# An antibody Fv against a Clostridium DUF5659 domain-containing protein

Target, the DUF5659 domain-containing protein: MNNLNEKYYSVHSLMLANAITFITGLKPMKFDDVNREDKKVFSFEKTEELIEAMNILNEAKNKLRR

Starting Fv, with each chain numbered sequentially: VH: QVQLVQSGAELKKPGASVKLSCKASGYTFTSHDMSWVKQATGQGLEWIGEINPETGAAYYNEKFKGRATLTADKSTSTAYMELRSLRSEDSAVYFCARQDEDSFFDIWGTGTTVTVSS VL: DIQMTQSPSSLSASVGDRVTITCKASDHVFGYLAWYQQKPGQAPRLLISGASVLDTGVPSRFSGSGTGKDYTLTISSLQPEDFATYYCQQSFSYPFTFGGGTKVEIK

Here is the predicted structure of the unmutated complex.
């Protein structure tokens, strides 16, 4: 569990997970959320590419949402 | 118009339980998750947990697991938090808060003061 | 757990001052960051969501910025009604966590 948290970010939004895959081609591991039984979690490796992708998506969302 | 109205102040002894209510109005109760947040006197904010009022699915901060229970009654648009085995450090104001899609708390309840004293 | 470290814990300022409050996360929260204002005896009020998006009805003198782990709330010209305690909160990872708060007081 701790090793996975050191190597992976857990993305809880399907829309965000799909957006990451769309712009990078990275594919997540998909799990049932151990914390929320009614949700899925999408795990991506903690890489510079992933961090950059998530920052780009956040900046785009902020610009378009204001 | 959107409101979360919480139950009144509670005075409890150590070891007792308390069940707080949070009545929602002005929006579709089941369309947003509901969080509960603790604020001890002169202290910061601490997240207790959340519930999906449509499904009843809940998740708890580890610090409150085993003592806190979150429930929701769709027919009355009311969320509840029960805290068991009360201790003096449970003395605090407890807020319910509506979550938006990104789990930010866009509407907060009025707060319920719980005092635990012997 | 992601720790949120807020600085300063308190500050004194005059009406008209520019006030800057910072919030540092122990791991990336990728803009899943809110700012709340709380006055004594009241519930917190959402000011900013998504690190930089003003909530409805929040005056434009409030602004938020930041990416990754480092976030800032700015009040461009402090008004009398802005003396309050401010909290950041991350919602990227369970459990959701708050900064320790920044009390803005009258100089």
């Amino acid at each position: 569990m701790n090793n996975l948290n050191e190597k992976y970010y857990s993305v809880h939004s399907l829309m965000l997970a799909n957006a990451i895959t769309f712009i990078t081609g990275l594919k997540p591991m998909k799990f049932d959320d151990v914390n929320r039984e009614d949700k899925k979690v999408f795990s991506f490796e903690k890489t510079e590419e992933l961090i950059e992708a998530m920052n780009i998506l956040n900046e785009a969302k902020n610009k378009l949402r204001r | 118009q959107v409101q979360l109205v919480q139950s009144g102040a509670e005075l409890k002894k150590p070891g007792a339980s308390v069940k707080l209510s949070c009545k929602a109005s002005g929006y579709t109760f089941t369309s947003h998750d509901m969080s509960w947040v603790k604020q001890a006197t002169g202290q910061g904010l601490e997240w207790i947990g959340e519930i999906n009022p449509e499904t009843g699915a809940a998740y708890y901060n580890e610090k409150f697991k085993g003592r806190a229970t979150l429930t929701a009654d769709k027919s009355t648009s009311t969320a509840y938090m029960e805290l068991r085995s009360l201790r003096s450090e449970d003395s605090a104001v407890y807020f319910c808060a509506r979550q938006d899609e990104d789990s930010f708390f866009d509407i907060w309840g009025t707060g319920t003061t719980v005092t635990v004293s012997s | 757990d992601i720790q949120m470290t807020q600085s300063p814990s308190s500050l004194s300022a005059s009406v008209g001052d520019r006030v800057t409050i910072t919030c540092k996360a122990s791991d990336h929260v990728f803009g899943y960051l809110a700012w709340y204002q709380q006055k004594p005896g009241q519930a917190p009020r959402l000011l900013i969501s998504g690190a930089s998006v003003l909530d409805t009805g929040v005056p434009s003198r409030f602004s938020g910025s930041g990416t990754g782990k480092d976030y800032t709330l700015t009040i461009s010209s402090l008004q009398p009604e802005d003396f309050a305690t401010y909290y950041c909160q991350q919602s990227f990872s369970y459990p959701f966590t708050f900064g320790g708060g920044t009390k803005v007081e009258i100089k």

All structures and binding outcomes described here were computed, and none was measured in an assay.

## The light-chain loops and CDR-H1

The first mutant combined light-chain F30I and S52H. Phe30, in CDR-L1, had rested against the target's Tyr9, Ile51 and Met54, while Ser52, in CDR-L2, had formed a hydrogen bond with target Asn62. The pair was predicted to impair binding severely relative to the starting design, which served as the reference. No reliable binding arrangement emerged. Isoleucine may have covered the hydrophobic patch less well than a broad aromatic ring, but the histidine could also have been responsible.

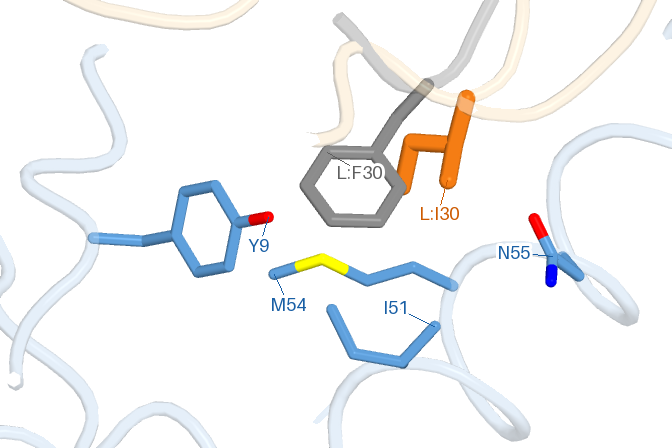
Light-chain F30I beside target Tyr9, Ile51, Met54 and Asn55, with the old side chain in gray, the new one in orange and target residues in blue. Each close-up shows one of several predicted models, with close polar atoms joined by dashes; some don't hold up in repeat predictions, and the text doesn't count them.

Heavy-chain H32Y altered a CDR-H1 residue that had no consistent contact with the target. It was predicted to be damaging, and the complex became uncertain. Direct contacts did not explain this result.

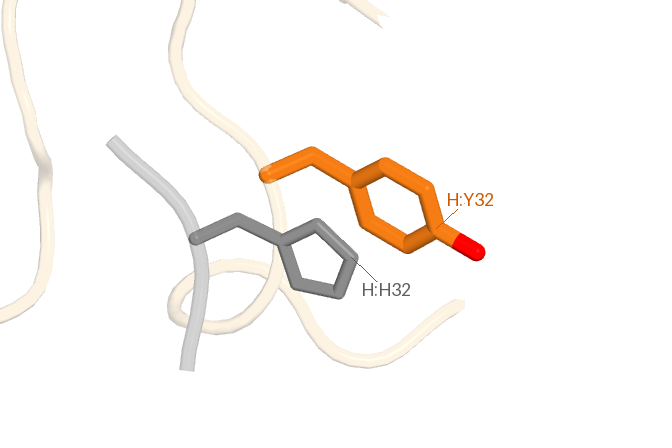
Heavy-chain H32Y, with no target residue close enough to be drawn.

Light-chain Y32P replaced a CDR-L1 tyrosine that lay against target Leu16. Predicted binding fell sharply, and the Fv could not be placed with confidence. Proline removes the aromatic surface and restricts the backbone, so it may have disturbed the loop as well as the contact.

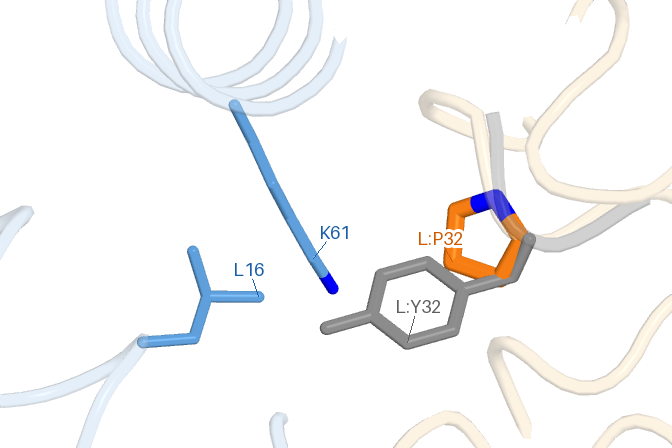
Light-chain Y32P near target Leu16 and Lys61.

## Polar contacts of CDR-H2, CDR-L2 and CDR-H3

Heavy-chain N52S was paired with light-chain S52D. The original residues had formed hydrogen bonds with target Asp38 and Asn62, respectively. The combination was predicted to be tolerated, without displacing the reference. Heavy-chain Ser52 only grazed target Arg36 and Asp38, whereas light-chain Asp52 kept the bond to Asn62 and added a salt bridge to target Arg66. A gain on one chain may have offset a loss on the other.

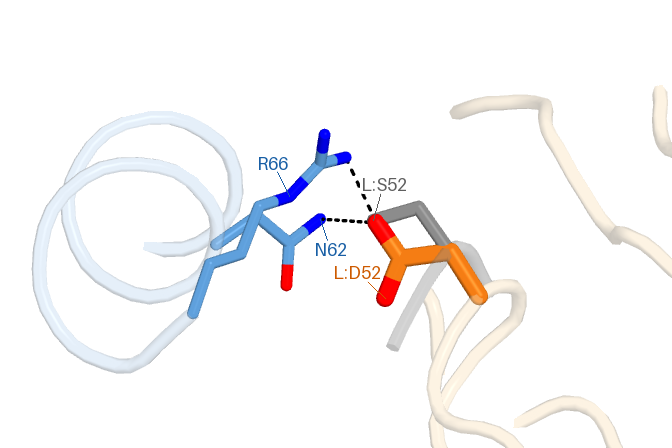
Light-chain S52D beside target Asn62 and Arg66.

Heavy-chain Y59T and D102Y were introduced together. Tyr59, in CDR-H2, had leaned on target Asn35 and Arg36, and Asp102, in CDR-H3, had formed a salt bridge with target Lys61. This mutant was predicted to be highly damaging and gave no dependable model of the complex. Tyrosine cannot replace the charge of aspartate, making the salt bridge a plausible loss, although the two mutations were not separated.

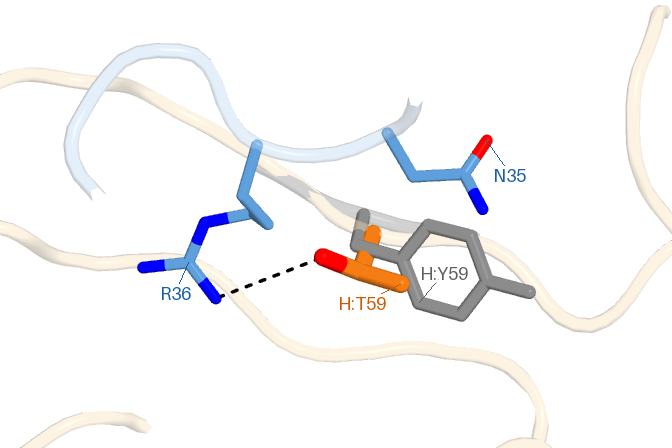
Heavy-chain Y59T beside target Asn35 and Arg36.

## CDR-L1 and CDR-L2 along the helical surface

Light-chain H28R and V53A changed a histidine that contacted target Tyr9 and Ile51 and a valine that brushed target Asn62 and Arg66. Together they were predicted to impair binding, leaving the position of the Fv unresolved. A flexible, charged arginine may have suited the patch less well than a compact ring, though the shortened valine could have contributed.

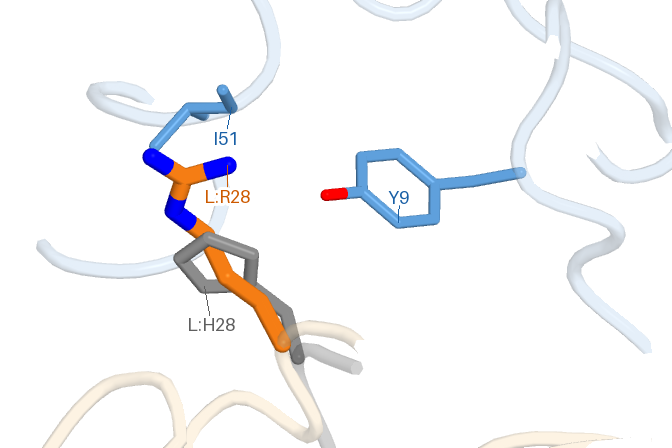
Light-chain H28R beside target Tyr9 and Ile51.

Light-chain H28S changed the same histidine alone, at its contact with target Tyr9 and Ile51. The predicted damage was large, and no convincing complex was obtained. Serine was probably too small to cover these residues. Both mutants at this position were consistent with a preference for a ring.

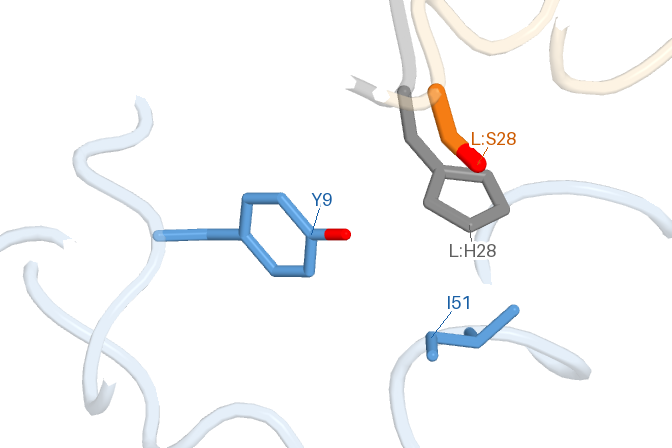
Light-chain H28S beside target Tyr9 and Ile51.

Light-chain G50R added a side chain to a CDR-L2 glycine whose backbone was hydrogen-bonded to target Asn62. The mutation was predicted to be damaging, and the binding geometry became uncertain. Arginine may have crowded this close approach while bringing positive charge near target Lys61 and Arg65.

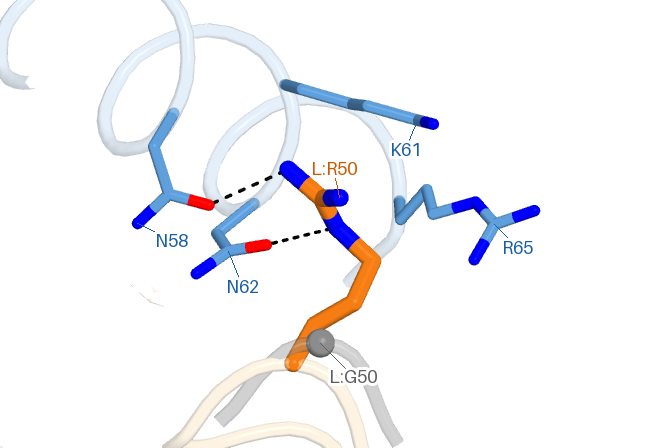
Light-chain G50R near target Asn58, Lys61, Asn62 and Arg65.

Light-chain G50H placed a shorter, mostly neutral side chain at that same backbone contact with target Asn62. It too was predicted to impair binding and yielded no trustworthy arrangement. Charge alone was therefore an unlikely explanation. Lack of room, or a backbone shape that favored glycine, would account for both results.

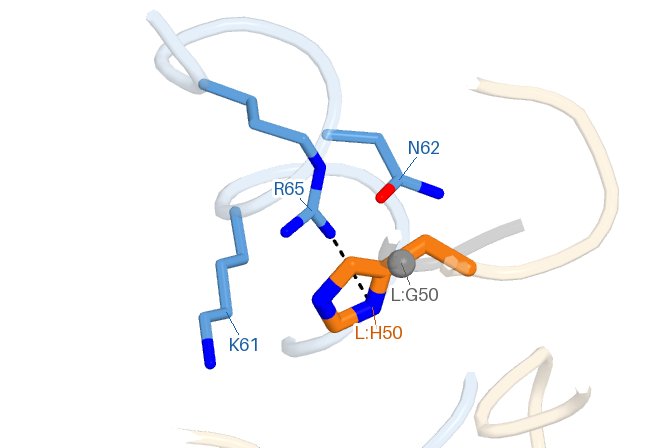
Light-chain G50H near target Lys61, Asn62 and Arg65.

## Around the target's Asn35 loop and Asn58 helix

Heavy-chain A58D and Y59G changed adjacent CDR-H2 residues. Ala58 had only skimmed target Asn35 and Arg36, while Tyr59 had packed against both. The pair was predicted to improve binding and became the new reference. Both new residues touched Asn35 and Arg36 only lightly, and heavy-chain Thr55 lost its hydrogen bond to target Asp38, so the contacts did not explain the gain. Removing a bulky ring or adding negative charge near Arg36 might have helped, but neither mutation could be credited alone.

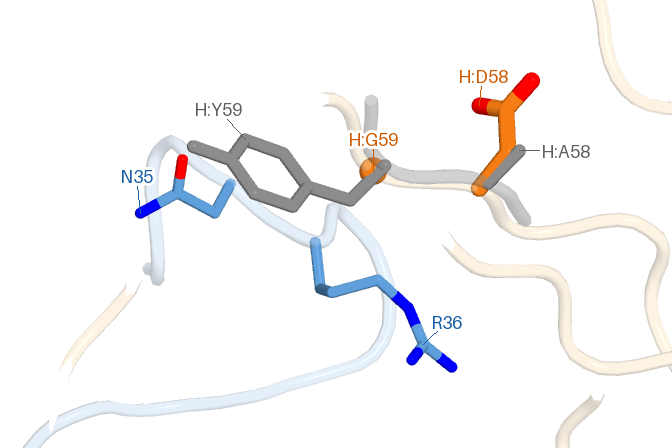
Heavy-chain Y59G and A58D beside target Asn35 and Arg36.

Heavy-chain G59M followed, replacing the new glycine at its faint contact with target Asn35 and Arg36. Against the updated reference, it was predicted to be damaging. Methionine packed against both residues, but other interactions disappeared: heavy-chain Glu50 packing with target Arg36, the heavy-chain Asp102 salt bridge to target Lys61, and the light-chain Gly50 bond to target Asn62. The long side chain may have shifted the whole Fv, gaining a local contact at the expense of distant ones.

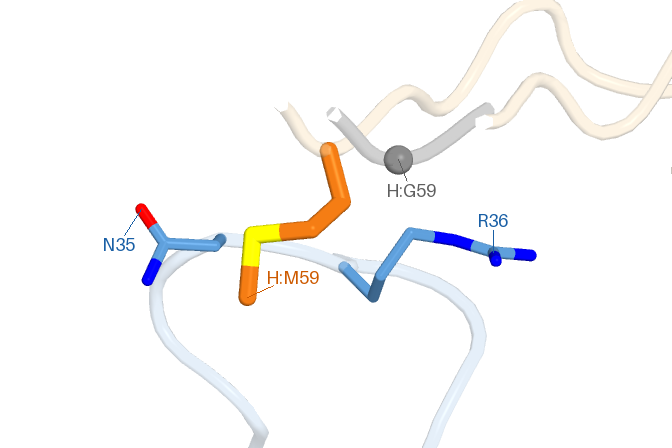
Heavy-chain G59M beside target Asn35 and Arg36.

Light-chain G31D altered a CDR-L1 glycine in marginal contact with target Asn58. It was predicted to impair binding greatly, and no well-defined complex remained. A carboxylate may have been poorly accommodated against this helix, which carried the like-charged target Glu59.

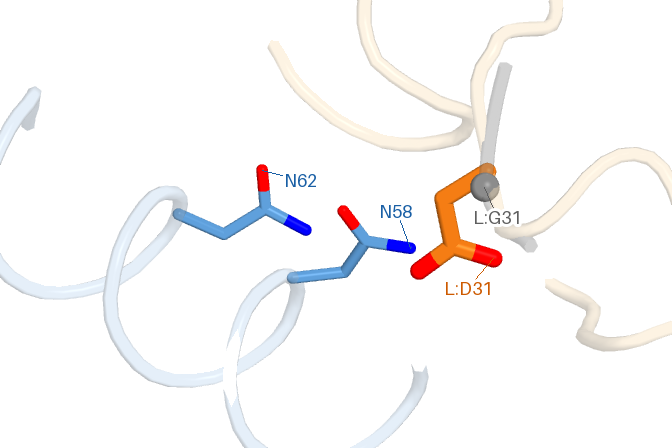
Light-chain G31D near target Asn58 and Asn62.

Heavy-chain G59P was combined with heavy-chain E101K. Gly59 had lightly touched target Asn35 and Arg36, and Glu101, in CDR-H3, had no persistent target contact. The mutant was predicted to be severely damaging, with no credible placement of the Fv. Proline might have distorted CDR-H2, or the charge reversal might have unsettled the neighboring salt bridge between heavy-chain Asp102 and target Lys61.

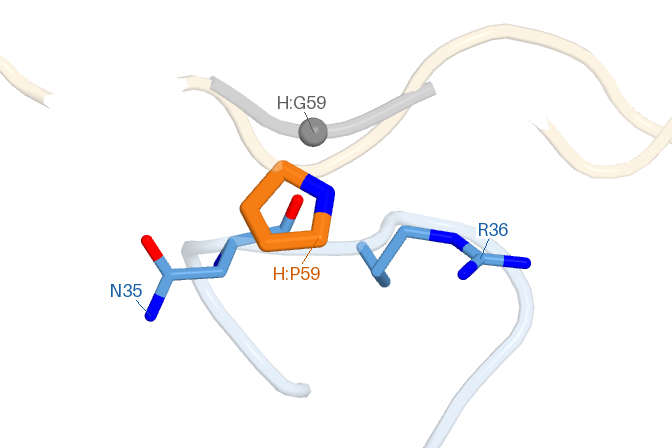
Heavy-chain G59P laid onto the earlier design's pose, beside target Asn35 and Arg36.

Heavy-chain A57T enlarged a CDR-H2 residue that sat against target Asp38. The change was predicted to impair binding. Threonine retained that contact, but a hydrogen bond between light-chain Thr67 and target Asn55 was lost. The branched side chain perhaps nudged the Fv out of position, although the local contacts offered no clear cause.

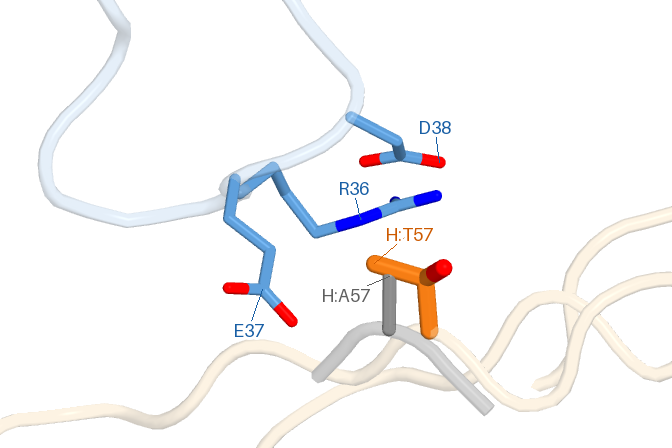
Heavy-chain A57T near target Arg36, Glu37 and Asp38.

Heavy-chain G59N again replaced the glycine that grazed target Asn35 and Arg36. It was predicted to be advantageous and was carried into the reference alongside A58D. Asparagine packed against both residues. Heavy-chain Thr55 regained its bond to target Asp38, heavy-chain Ala57 reached target Glu37, and the backbone of light-chain framework Gly68 bonded to target Asn55. A compact amide probably suited this polar loop, supplying contact that glycine lacked without the displacement suspected for methionine.

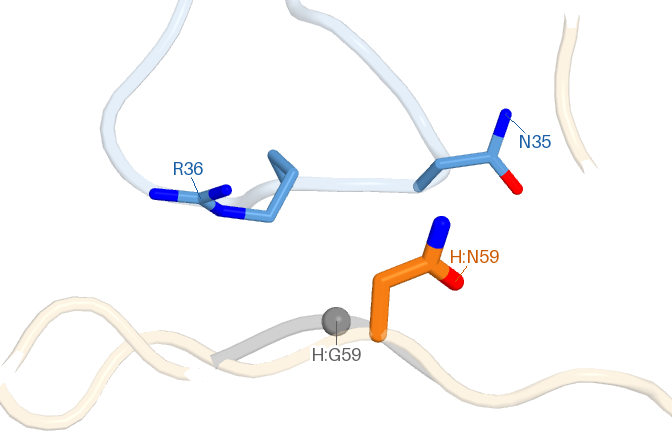
Heavy-chain G59N beside target Asn35 and Arg36.

## CDR-L3, CDR-L1 and CDR-H2

Light-chain S49A and Y94N changed a framework serine with no regular target contact and a CDR-L3 tyrosine lying against target Asn35 and Arg36. The pair was predicted to be damaging. Neither new residue held a contact, and heavy-chain Ala57 parted from target Glu37, although light-chain Phe30 gained packing with target Asn55. Loss of the tyrosine's reach was the likelier cause, but an indirect effect of S49A could not be excluded.

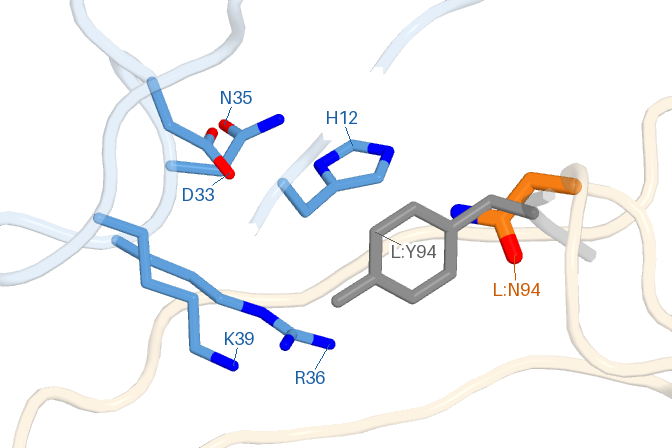
Light-chain Y94N near target His12, Asp33, Asn35, Arg36 and Lys39.

Light-chain G31M returned to a glycine that, in the current reference, made no steady contact with the target. The mutation was predicted to improve binding and was retained. Methionine lay against target Asn58 and Glu59. Its flexible, uncharged side chain probably filled unused space along the helix. The contrast with aspartate suggested that this position had room for a side chain but was sensitive to its chemistry.

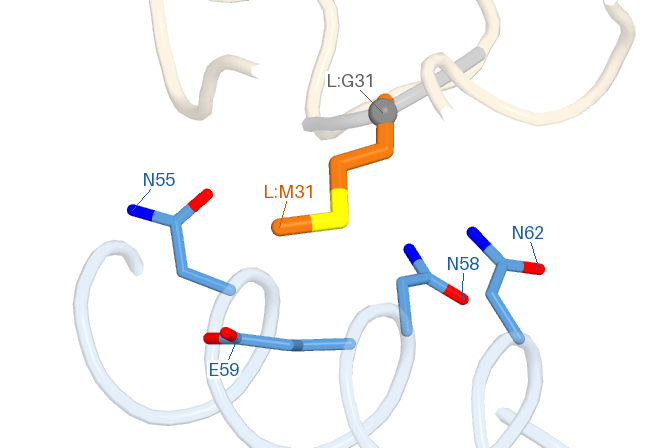
Light-chain G31M beside target Asn55, Asn58, Glu59 and Asn62.

Heavy-chain N52E replaced the CDR-H2 asparagine that was hydrogen-bonded to target Asp38. It was predicted to impair binding markedly. Glutamate formed a salt bridge with target Arg36, and light-chain Met31 and Tyr32 gained contacts with target Asn55 and Asn58, respectively. However, heavy-chain Thr55 lost its bond to Asp38, and heavy-chain Ala57 lost its packing with target Glu37 and Asp38. Repulsion from these acidic residues probably outweighed the new salt bridge, a penalty that the neutral serine tried earlier would have avoided.

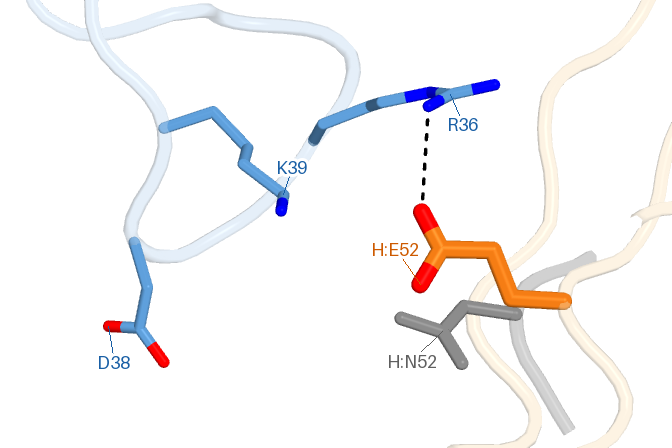
Heavy-chain N52E near target Arg36, Asp38 and Lys39.

## The interface as a whole

The best design carried heavy-chain A58D and Y59N and light-chain G31M. It was predicted to bind far better than the starting Fv, with a confidently modelled interface.

Its sequence was: VH: QVQLVQSGAELKKPGASVKLSCKASGYTFTSHDMSWVKQATGQGLEWIGEINPETGADNYNEKFKGRATLTADKSTSTAYMELRSLRSEDSAVYFCARQDEDSFFDIWGTGTTVTVSS VL: DIQMTQSPSSLSASVGDRVTITCKASDHVFMYLAWYQQKPGQAPRLLISGASVLDTGVPSRFSGSGTGKDYTLTISSLQPEDFATYYCQQSFSYPFTFGGGTKVEIK

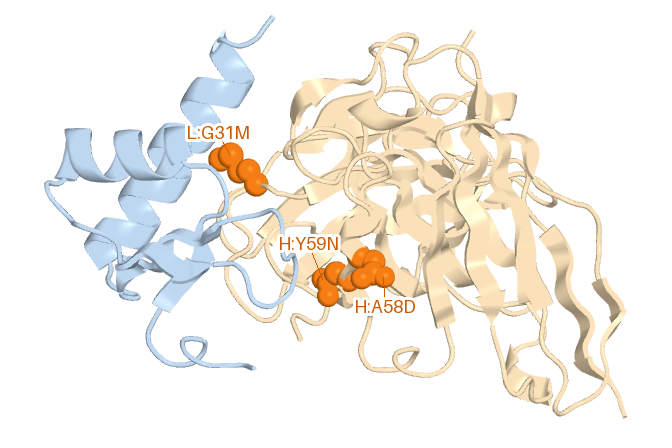
The final complex, with the target in pale blue, the binder in pale orange and the side chains that differ from the start as orange spheres.

On the target's Tyr9, Ile51 and Met54 patch, the predictions favored ring-shaped side chains, supplied by light-chain His28, Phe30 and Phe92, with light-chain Asp27 bonding to Tyr9 and pairing with target Lys46. Along the adjoining helical surface, they favored methionine over glycine at light-chain 31, glycine at light-chain 50, and retention of light-chain Tyr32.

On the target loop from Asn35 to Lys39, the favored design paired heavy-chain Asp33 with Arg36 and Lys39, and heavy-chain Glu50 with Arg36. Neutral heavy-chain Asn52 and Thr55 bonded to target Asp38, next to a small heavy-chain Ala57. Compact heavy-chain Asn59 and aromatic light-chain Tyr94 covered target Asn35 and Arg36, while heavy-chain Asp102 engaged target Lys61.

The predictions argued against acidic residues at heavy-chain 52 and light-chain 31, bulk at light-chain 50, methionine at heavy-chain 59, proline at light-chain 32 and loss of the ring at light-chain 28. They favored added contacts when the rest of the interface was preserved.